Tuning a minibinder against an NTF2 family protein

The starting design was a largely helical minibinder of 72 residues, ending in a glycine-rich tail, and it could not be placed on its target with any certainty. That target was a nuclear transport factor 2 (NTF2) family protein from Actinomycetes, of which the sequence here may be a single domain. All structures and effects on binding were computed, not measured.

Target sequence: MRRHQGGRIVERLTSTDAELRQLRDRAEIADLCTRYAYALDRKDWVAVAETFLDDAVFEHPGGRLRGAEAIVHRARTALERLDATQHLIGSITVAVDGDSARARCYFHAQHVRAGTPGGDLYTIAGSYADRLVRTTAGWRIAERLQEYSWRSGNRQVVSG

Starting binder: SEEKELKEEVMNQAFLLYIEFGDAEKIKKGFEKYIKKSKKFTEAQKKRLRELFDENFDEMLAHFEKEGGGSV

Predicted structure:
């Protein structure tokens, strides 16, 4: 009886620690997704690279990128010449399994380039589906799938 | 495979040129400039990259027009 009760108490305490770890991991991963969006909008390419593993894979409608350097190069090429962007991240779901995790979110990305014939604004709505791993420096995106859902506004804003 | 990797390279570079320039002739010129300056590829690989680009250009451009650029 006492050992059974003692075992139940230890099990309960262990479960609480696991629950706290899960909550912290989910919060950190959601924060990482949000930091990525701010990094893009600030054109902080170092911060963009830091959200990914060095050998991360980023799949998007225009192809597949291998490595954080390639991911940053695409981001700079696409966004650096624009006057502004705003990536709103939401509907975040996270599933943590030890040192690995999966996350999904929606994004709405406004793009602005003043003086574009036809209008200055172009919006893309889409999603990210991520596989993440825990590192000594925190969680990092190992694989990202970007999909577009719809667009609105003047496409010429982003096409050059 | 090497062929798969070269196809990925063509697609990625063509897309980057598409989002930067948006014009078919500028994309073609930019791809040739990229290949000429590259130190990553052998001459045989450069020949294959040019072939893959030429063979798939119209399909890639149509795909990029449908999917668009922007958001990363």
């Amino acid at each position: 009886m006492r050992r059974h009760q003692g075992g139940r108490i230890v099990e309960r305490l262990t479960s609480t620690d696991a629950e706290l770890r899960q909550l912290r991991d989910r919060a950190e991963i959601a924060d990482l997704c949000t930091r990525y969006a701010y990094a893009l909008d600030r054109k902080d390419w170092v911060a963009v690279a830091e959200t990914f593993l060095d050998d991360a894979v980023f799949e998007h409608p225009g192809g597949r990128l291998r490595g954080a350097e390639a991911i940053v190069h695409r981001a700079r090429t696409a966004l650096e010449r624009l006057d502004a962007t705003q990536h709103l991240i939401g509907s975040i779901t996270v599933a943590v399994d030890g040192d690995s995790a999966r996350a999904r979110c929606y994004f709405h990305a406004q793009h602005v380039r003043a003086g574009t014939p036809g209008g200055d604004l172009y919006t893309i709505a889409g999603s990210y589906a991520d596989r993440l791993v825990r590192t000594t420096a925190g969680w990092r995106i190992a694989e990202r799938l970007q999909e577009y859902s719809w667009r609105s506004g003047n496409r010429q804003v982003v096409s050059g | 495979s090497e062929e798969k990797e070269l196809k990925e390279e063509v697609m990625n570079q063509a897309f980057l040129l598409y989002i930067e320039f948006g014009d078919a002739e500028k994309i073609k010129k930019g791809f040739e400039k990229y290949i000429k300056k590259s130190k990553k590829f052998t001459e045989a690989q450069k020949k294959r990259l040019r072939e893959l680009f030429d063979e798939n250009f119209d399909e890639m451009l149509a795909h990029f027009e449908k999917e668009g650029g922007g958001s990363v």

Each mutant was built from, and compared with, the best sequence up to that point, called the working design.

The first mutant combined p.His63Tyr in helix 3 with p.Val72Ala at the tip of the tail, and it ranked better. The binder now had a defined position. Its Tyr63 lay against target Pro61 and hydrogen bonded to that residue's backbone. Binder Ala72 nestled among target Leu40, Ala75 and Leu79, with its backbone hydrogen bonded to target Tyr36 and Arg74. A methyl group may fit this nonpolar pocket better than a branched valine, though either swap could have been responsible. Both were kept.

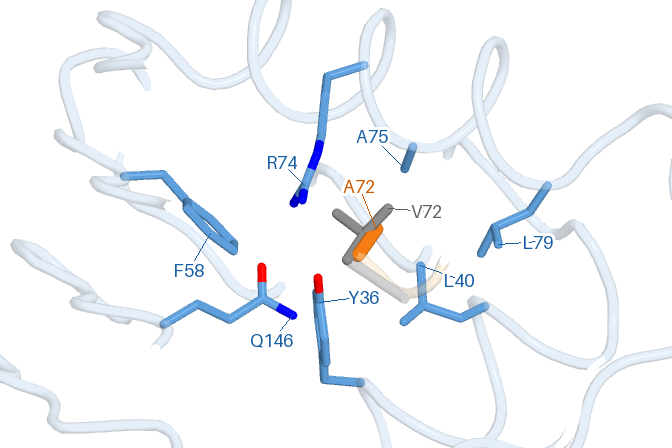
The p.Val72Ala swap, with the old side chain in gray, the new one in orange, and target residues including Tyr36, Leu40, Ala75 and Leu79 in blue. Throughout, dashed lines are the polar contacts of just the one model drawn; some don't hold up in repeat predictions, and the text doesn't count them.

In helix 1, p.Phe21Tyr left the ranking essentially unchanged and was not kept. Either ring only grazed target Gly160, so the added hydroxyl apparently had little to work with.

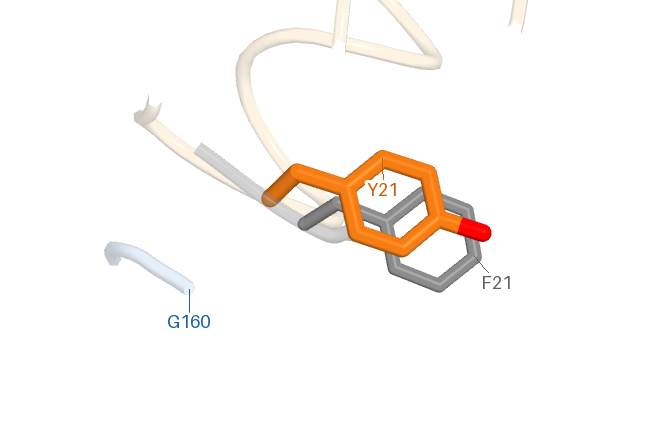
The p.Phe21Tyr swap beside target Gly160.

At the same position, p.Phe21Met also ranked about level with the working design. Methionine had no lasting contact with the target, and a new hydrogen bond from binder Tyr18 to target Arg155 brought no net benefit. Position 21 seemed peripheral, and phenylalanine stayed.

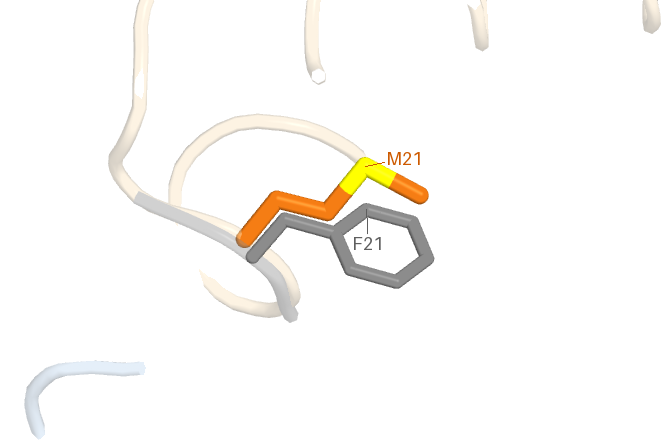
The p.Phe21Met swap, with no target residue near enough to show.

The helix 1 swap p.Phe15Tyr was predicted to stabilize the complex and was carried forward. Both rings rested on target His60 and Gly62. Elsewhere, the backbone of binder Gly68 gained a hydrogen bond to target Arg155, while binder Glu67 came away from target Pro61. The hydroxyl had no evident partner of its own, so it may have acted by adjusting how the binder sat.

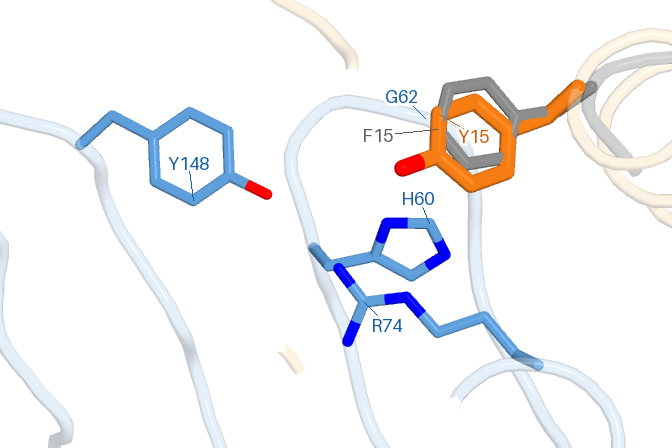
The p.Phe15Tyr swap among target His60, Gly62, Arg74 and Tyr148.

With p.Leu16Met in helix 1 and p.Glu67Ala in helix 3, the modelled interaction got weaker. Methionine covered target His73, Arg74 and Thr77 as leucine had. Binder Ala67 leaned on target Pro61 but lacked the backbone hydrogen bond that Glu67 had made to target Arg151. Binder Glu20 gained a backbone bond to target Gly160, but binder Gly68 lost its bond to target Arg155 and binder Glu8 no longer lay against target Arg64. The losses perhaps outweighed the gains, and the pair was dropped.

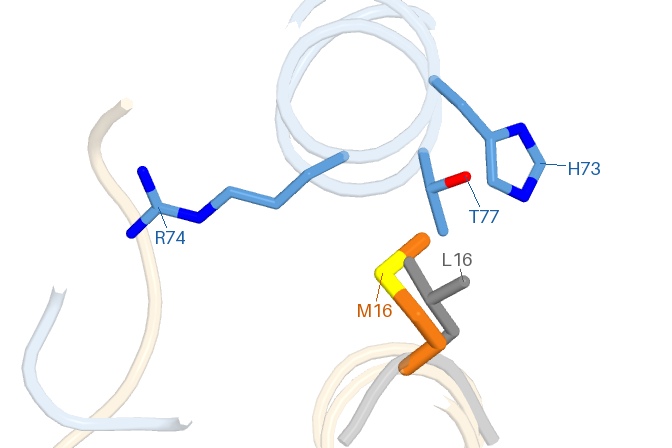
The p.Leu16Met swap against target His73, Arg74 and Thr77.

Next came p.Met11Arg in helix 1, which strengthened the modelled interaction. Methionine had simply rested on target Gly62. Arginine kept that contact, extended over target Gly63 and hydrogen bonded to the backbone of target Pro61. Glycines leave the main chain exposed, which probably suited a long side chain tipped with hydrogen bond donors. Binder Glu67 also returned to target Pro61, although binder Gly68 lost its bond to target Arg155. Arg11 joined the working design.

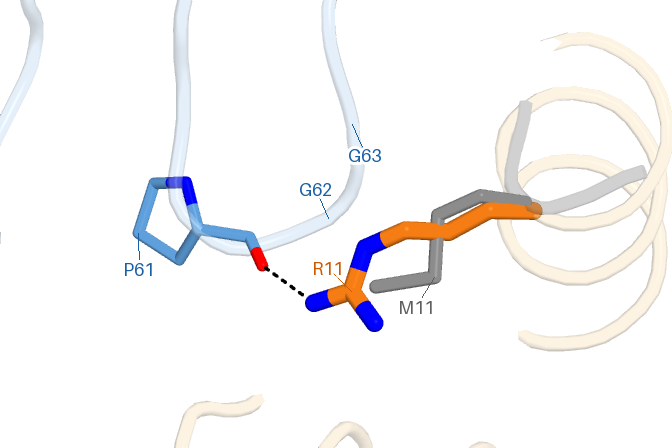
The p.Met11Arg swap alongside target Pro61, Gly62 and Gly63.

The mutant p.Leu49Met, in helix 3, made no appreciable difference to the ranking, and leucine stayed. Neither side chain consistently reached the target. Binder Glu8 lost its salt bridge to target Arg64 and binder Arg11 slipped off target Gly63, at no evident cost.

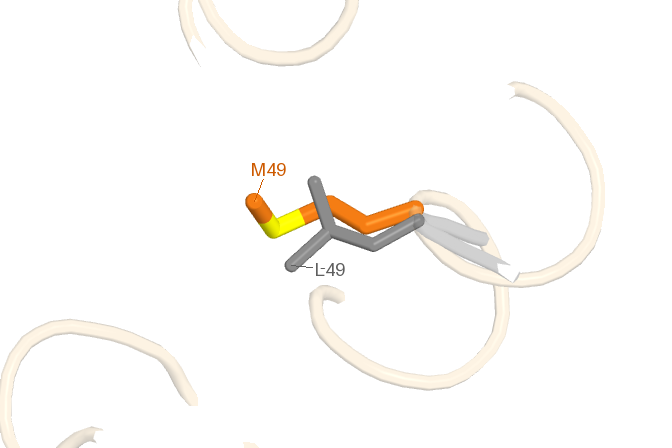
The p.Leu49Met swap, with no target residue within drawing range.

Together, p.Gly22Ser in the loop after helix 1 and p.Lys66Tyr in helix 3 ranked worse and were set aside. Binder residue 22 only brushed target Gly160 before and after. Binder Lys66 had skimmed target Arg155, and tyrosine did little more, skimming Arg151 as well. These faint contacts did not explain the decline.

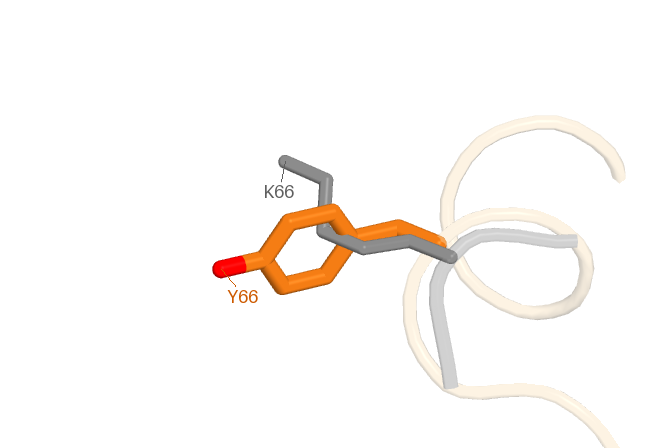
The p.Lys66Tyr swap, with no target residue close enough to draw.

Pairing p.Glu8Asp in helix 1 with p.Ala72Val in the tail was predicted to destabilize the complex greatly. Binder Glu8 had formed salt bridges with target Arg64 and Arg66, and the shorter aspartate kept only the one to Arg66. Valine sat against target Phe58, Arg74 and Ala75, giving up alanine's contacts with Leu40 and Leu79, while binder Phe64 and Glu67 left target Gly62 and Pro61, respectively. Shorter reach, a displaced tail or both could account for the result. Neither swap was kept.

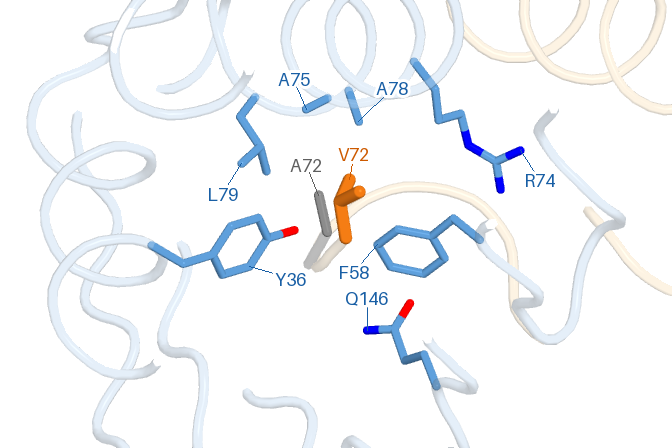
The p.Ala72Val swap amid target residues including Tyr36, Phe58, Arg74, Ala75 and Leu79.

The mutant carrying p.Arg11Glu in helix 1 and p.Gly68Ala at the base of the tail ranked far worse and was discarded. A glutamate side chain could not replace arginine as a donor to the backbone of target Pro61, and it hardly reached target Gly62. Binder Gly68 had hovered near target Tyr148, Arg151 and Arg155, whereas alanine lay on target Pro61 in place of binder Glu67. Losing arginine's contacts was a plausible cause, but the alanine may have shared the blame.

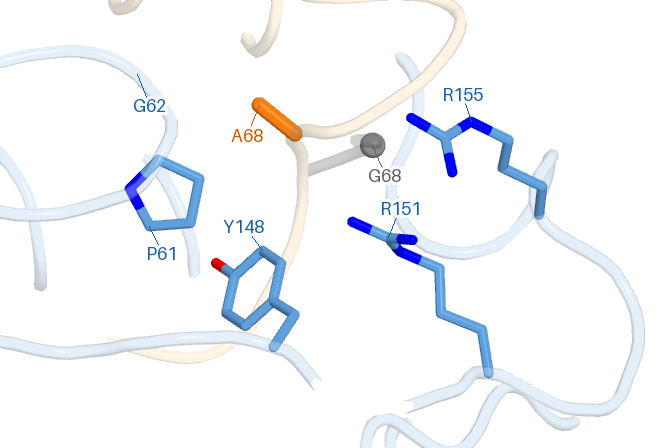
The p.Gly68Ala swap with target Pro61, Gly62, Tyr148, Arg151 and Arg155.

When p.Leu17Asn in helix 1 was combined with p.Gly69Pro in the tail, the modelled interaction got stronger. Binder residue 17 had no persistent target contact in either form. At position 69, glycine's glancing contacts gave way to a proline seated against target Tyr122, Arg155, Val158 and Ser159, with backbone hydrogen bonds to target Tyr122 and Arg151. Nearby, binder Ser71 rearranged its hydrogen bonds, its side chain moving from target Gln146 to His111. Proline adds nonpolar surface and stiffens a chain, which may have helped, though it was never tested alone. Both swaps entered the working design.

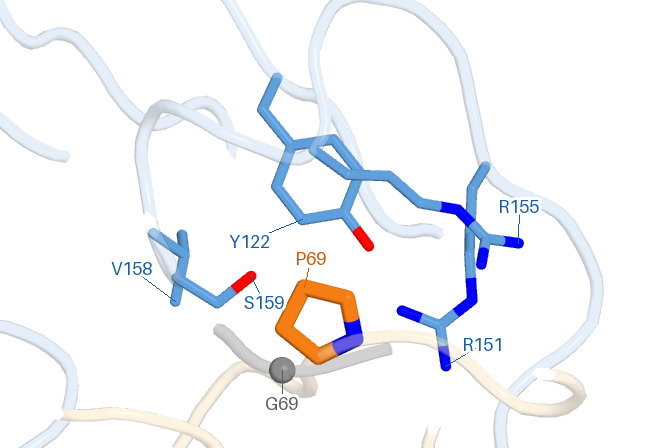
The p.Gly69Pro swap among target Tyr122, Arg151, Arg155, Val158 and Ser159.

The reversion p.Tyr15Phe made the modelled interaction much weaker, so tyrosine stayed. The ring still lay on target His60 and Gly62, but binder Pro69 lost its hydrogen bonds to target Tyr122 and Arg151 and its packing against Arg155. A new salt bridge from binder Glu65 to target Arg155 did not compensate. Tyrosine had now been favored in both directions, possibly through an indirect effect on the seating of the tail.

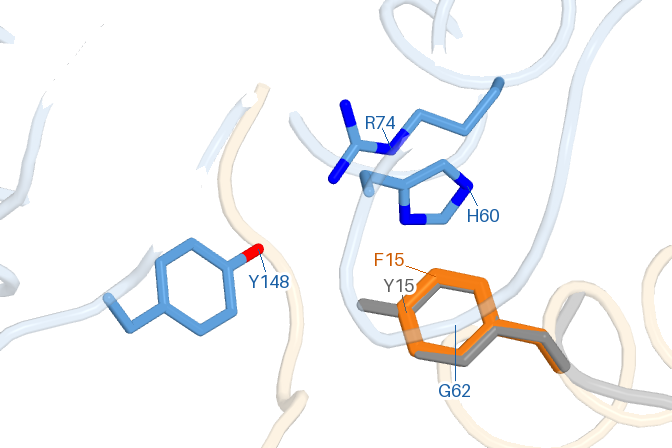
The p.Tyr15Phe swap with target His60, Gly62, Arg74 and Tyr148.

The combination of p.Asn12Leu in helix 1 and p.Gly68Trp in the tail ranked far worse, and the binder could no longer be placed reliably. Binder Asn12 had hydrogen bonded to the backbone of target Arg64, which a leucine side chain cannot do. Binder Gly68 had made only light contact, but tryptophan may have been too bulky or restrictive there. Both swaps were rejected.

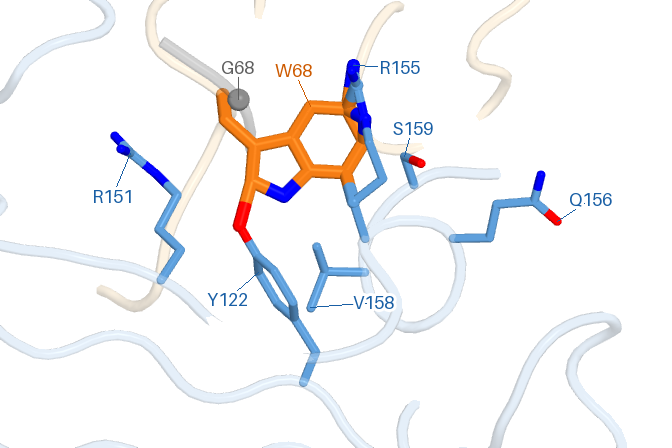
The p.Gly68Trp swap near target residues including Tyr122, Arg151, Arg155 and Val158.

Within the tail, p.Gly70Asp and p.Ala72Val were together predicted to destabilize the complex severely, and were not kept. No dependable arrangement emerged, so only the old contacts offered clues. Binder Gly70 had passed lightly by target Ala78, Ile124, Tyr148, Arg151 and Val158, a mostly nonpolar setting that might resist a carboxylate. Valine may also have crowded the pocket that alanine had occupied.

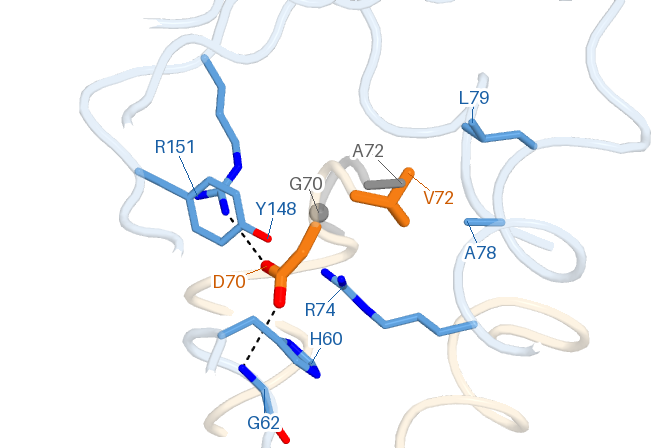
The p.Gly70Asp and p.Ala72Val swaps with target residues including Arg74, Ala78, Leu79, Tyr148 and Arg151.

With p.Asn12Asp and p.Pro69Gln, the modelled interaction became far weaker. Aspartate kept the hydrogen bond to the backbone of target Arg64 and added a salt bridge to target Arg66. However, binder Arg11 lost its bonds to the backbone of target Pro61 and Gly62 and ended up near the like charge of target Arg64. Of proline's contacts, glutamine retained only target Ser159. Disruption at either site could have outweighed the new salt bridge, and the working design stood.

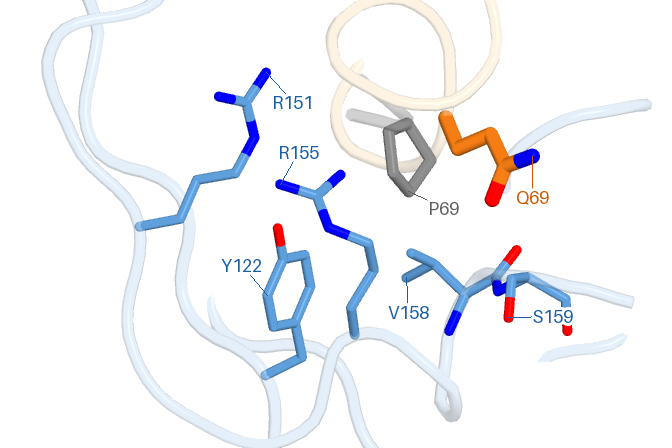
The p.Pro69Gln swap beside target Tyr122, Arg151, Arg155, Val158 and Ser159.

On its own, p.Glu8Trp ranked worse and was dropped. Tryptophan lay across target Gly63 and Arg64 but could not reproduce glutamate's salt bridges with Arg64 and Arg66. Binder Pro69 also lost its packing against target Tyr122 and Ser159. Extra surface seemed a poor exchange for complementary charge.

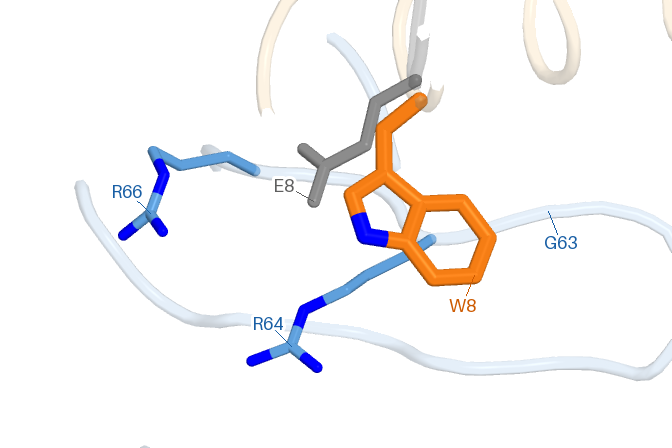
The p.Glu8Trp swap next to target Gly63, Arg64 and Arg66.

At that same site, p.Glu8Lys was predicted to destabilize the complex sharply, leaving the binder without a trustworthy placement. A positive side chain now stood where glutamate had paired with target Arg64 and Arg66, so repulsion was the likely reason. Glutamate stayed.

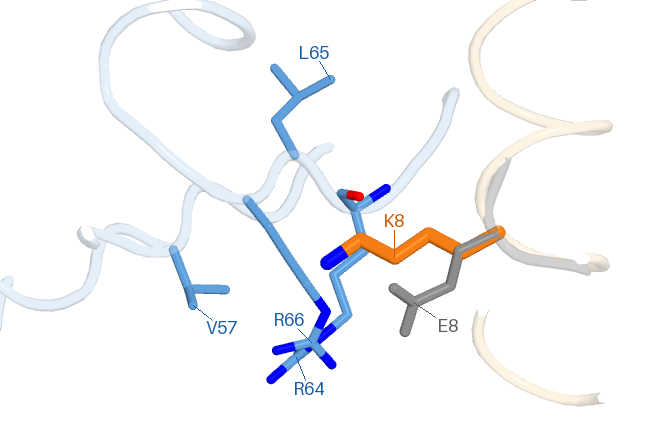
The p.Glu8Lys mutant laid onto the earlier design's pose, with target Val57, Arg64, Leu65 and Arg66.

The helix 1 pair p.Leu16Phe and p.Tyr18Gly weakened the modelled interaction and was not adopted. Leucine had rested on target Arg74 and Thr77, whereas phenylalanine lay against target Leu65, Ala70 and His73. Glycine gave up tyrosine's slight contact with target Ser159. Binder Tyr15 gained a hydrogen bond to target His60, but binder Glu8 lost its salt bridge to target Arg66 and binder Arg11 its packing on target Gly62. The larger ring may have shifted the helix, or glycine may have loosened it.

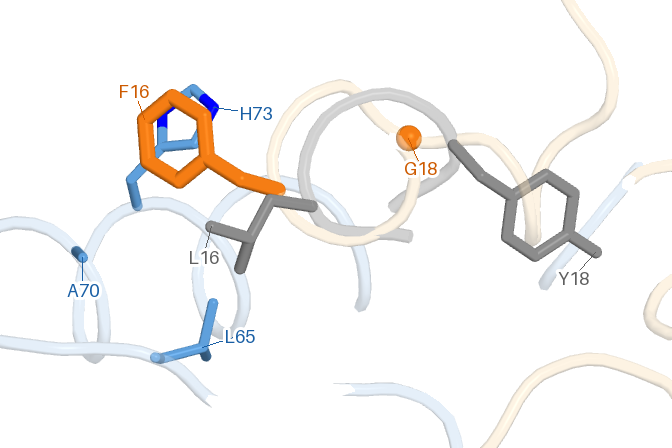
The p.Leu16Phe and p.Tyr18Gly swaps, with the old binder laid onto the new pose near target Leu65, Ala70 and His73.

The best design overall carried p.Met11Arg, p.Phe15Tyr, p.Leu17Asn, p.His63Tyr, p.Gly69Pro and p.Val72Ala. It ranked far better than the start and had a confidently predicted interface.

Final binder: SEEKELKEEVRNQAYLNYIEFGDAEKIKKGFEKYIKKSKKFTEAQKKRLRELFDENFDEMLAYFEKEGPGSA

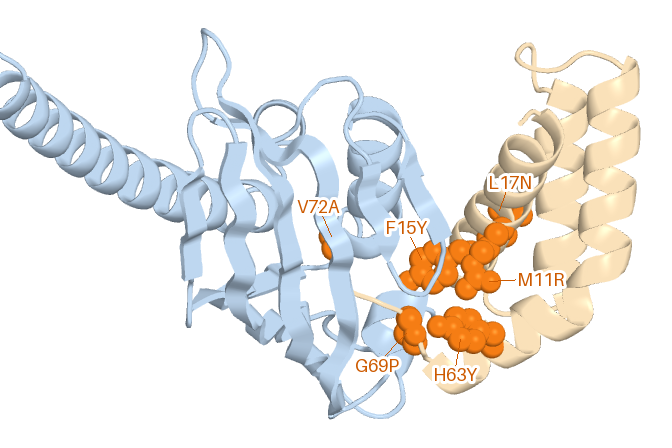
The whole final complex, with the target in pale blue, the binder in pale orange and the side chains that differ from the start as orange spheres.

The predictions favored a binder that laid helix 1 along the target's stretch from His60 to Arg66. That called for glutamate at binder position 8 to meet the target's arginines, arginine at 11 and asparagine at 12 to hydrogen bond to exposed backbone, and tyrosine at 15 over target His60 and Gly62. Single swaps made the evidence clearest at 8, 11 and 15. The binder's aliphatic Leu16 and Ile19 covered the target helix around Thr77, while its aromatic Tyr63 and Phe64 rested on target Pro61 and Gly62.

Toward the binder's C-terminus, the predictions favored a slim tail, led in by Glu65 and Glu67 bonding to target Arg155 and Arg151. Proline at 69 lay against target Tyr122 and Val158, a small polar serine at 71 bonded to target His87 and His111, and alanine at 72 occupied the pocket formed by target Leu40, Ala75 and Leu79.

The clearest things to avoid were lysine or tryptophan at binder position 8 and phenylalanine at 15. Acid at 11, replacements for Asn12, Leu16 or Pro69, side chains at 68 or 70, and valine at 72 also looked unfavorable, though only in paired swaps. The changes tried at 21 and 49 offered no predicted gain.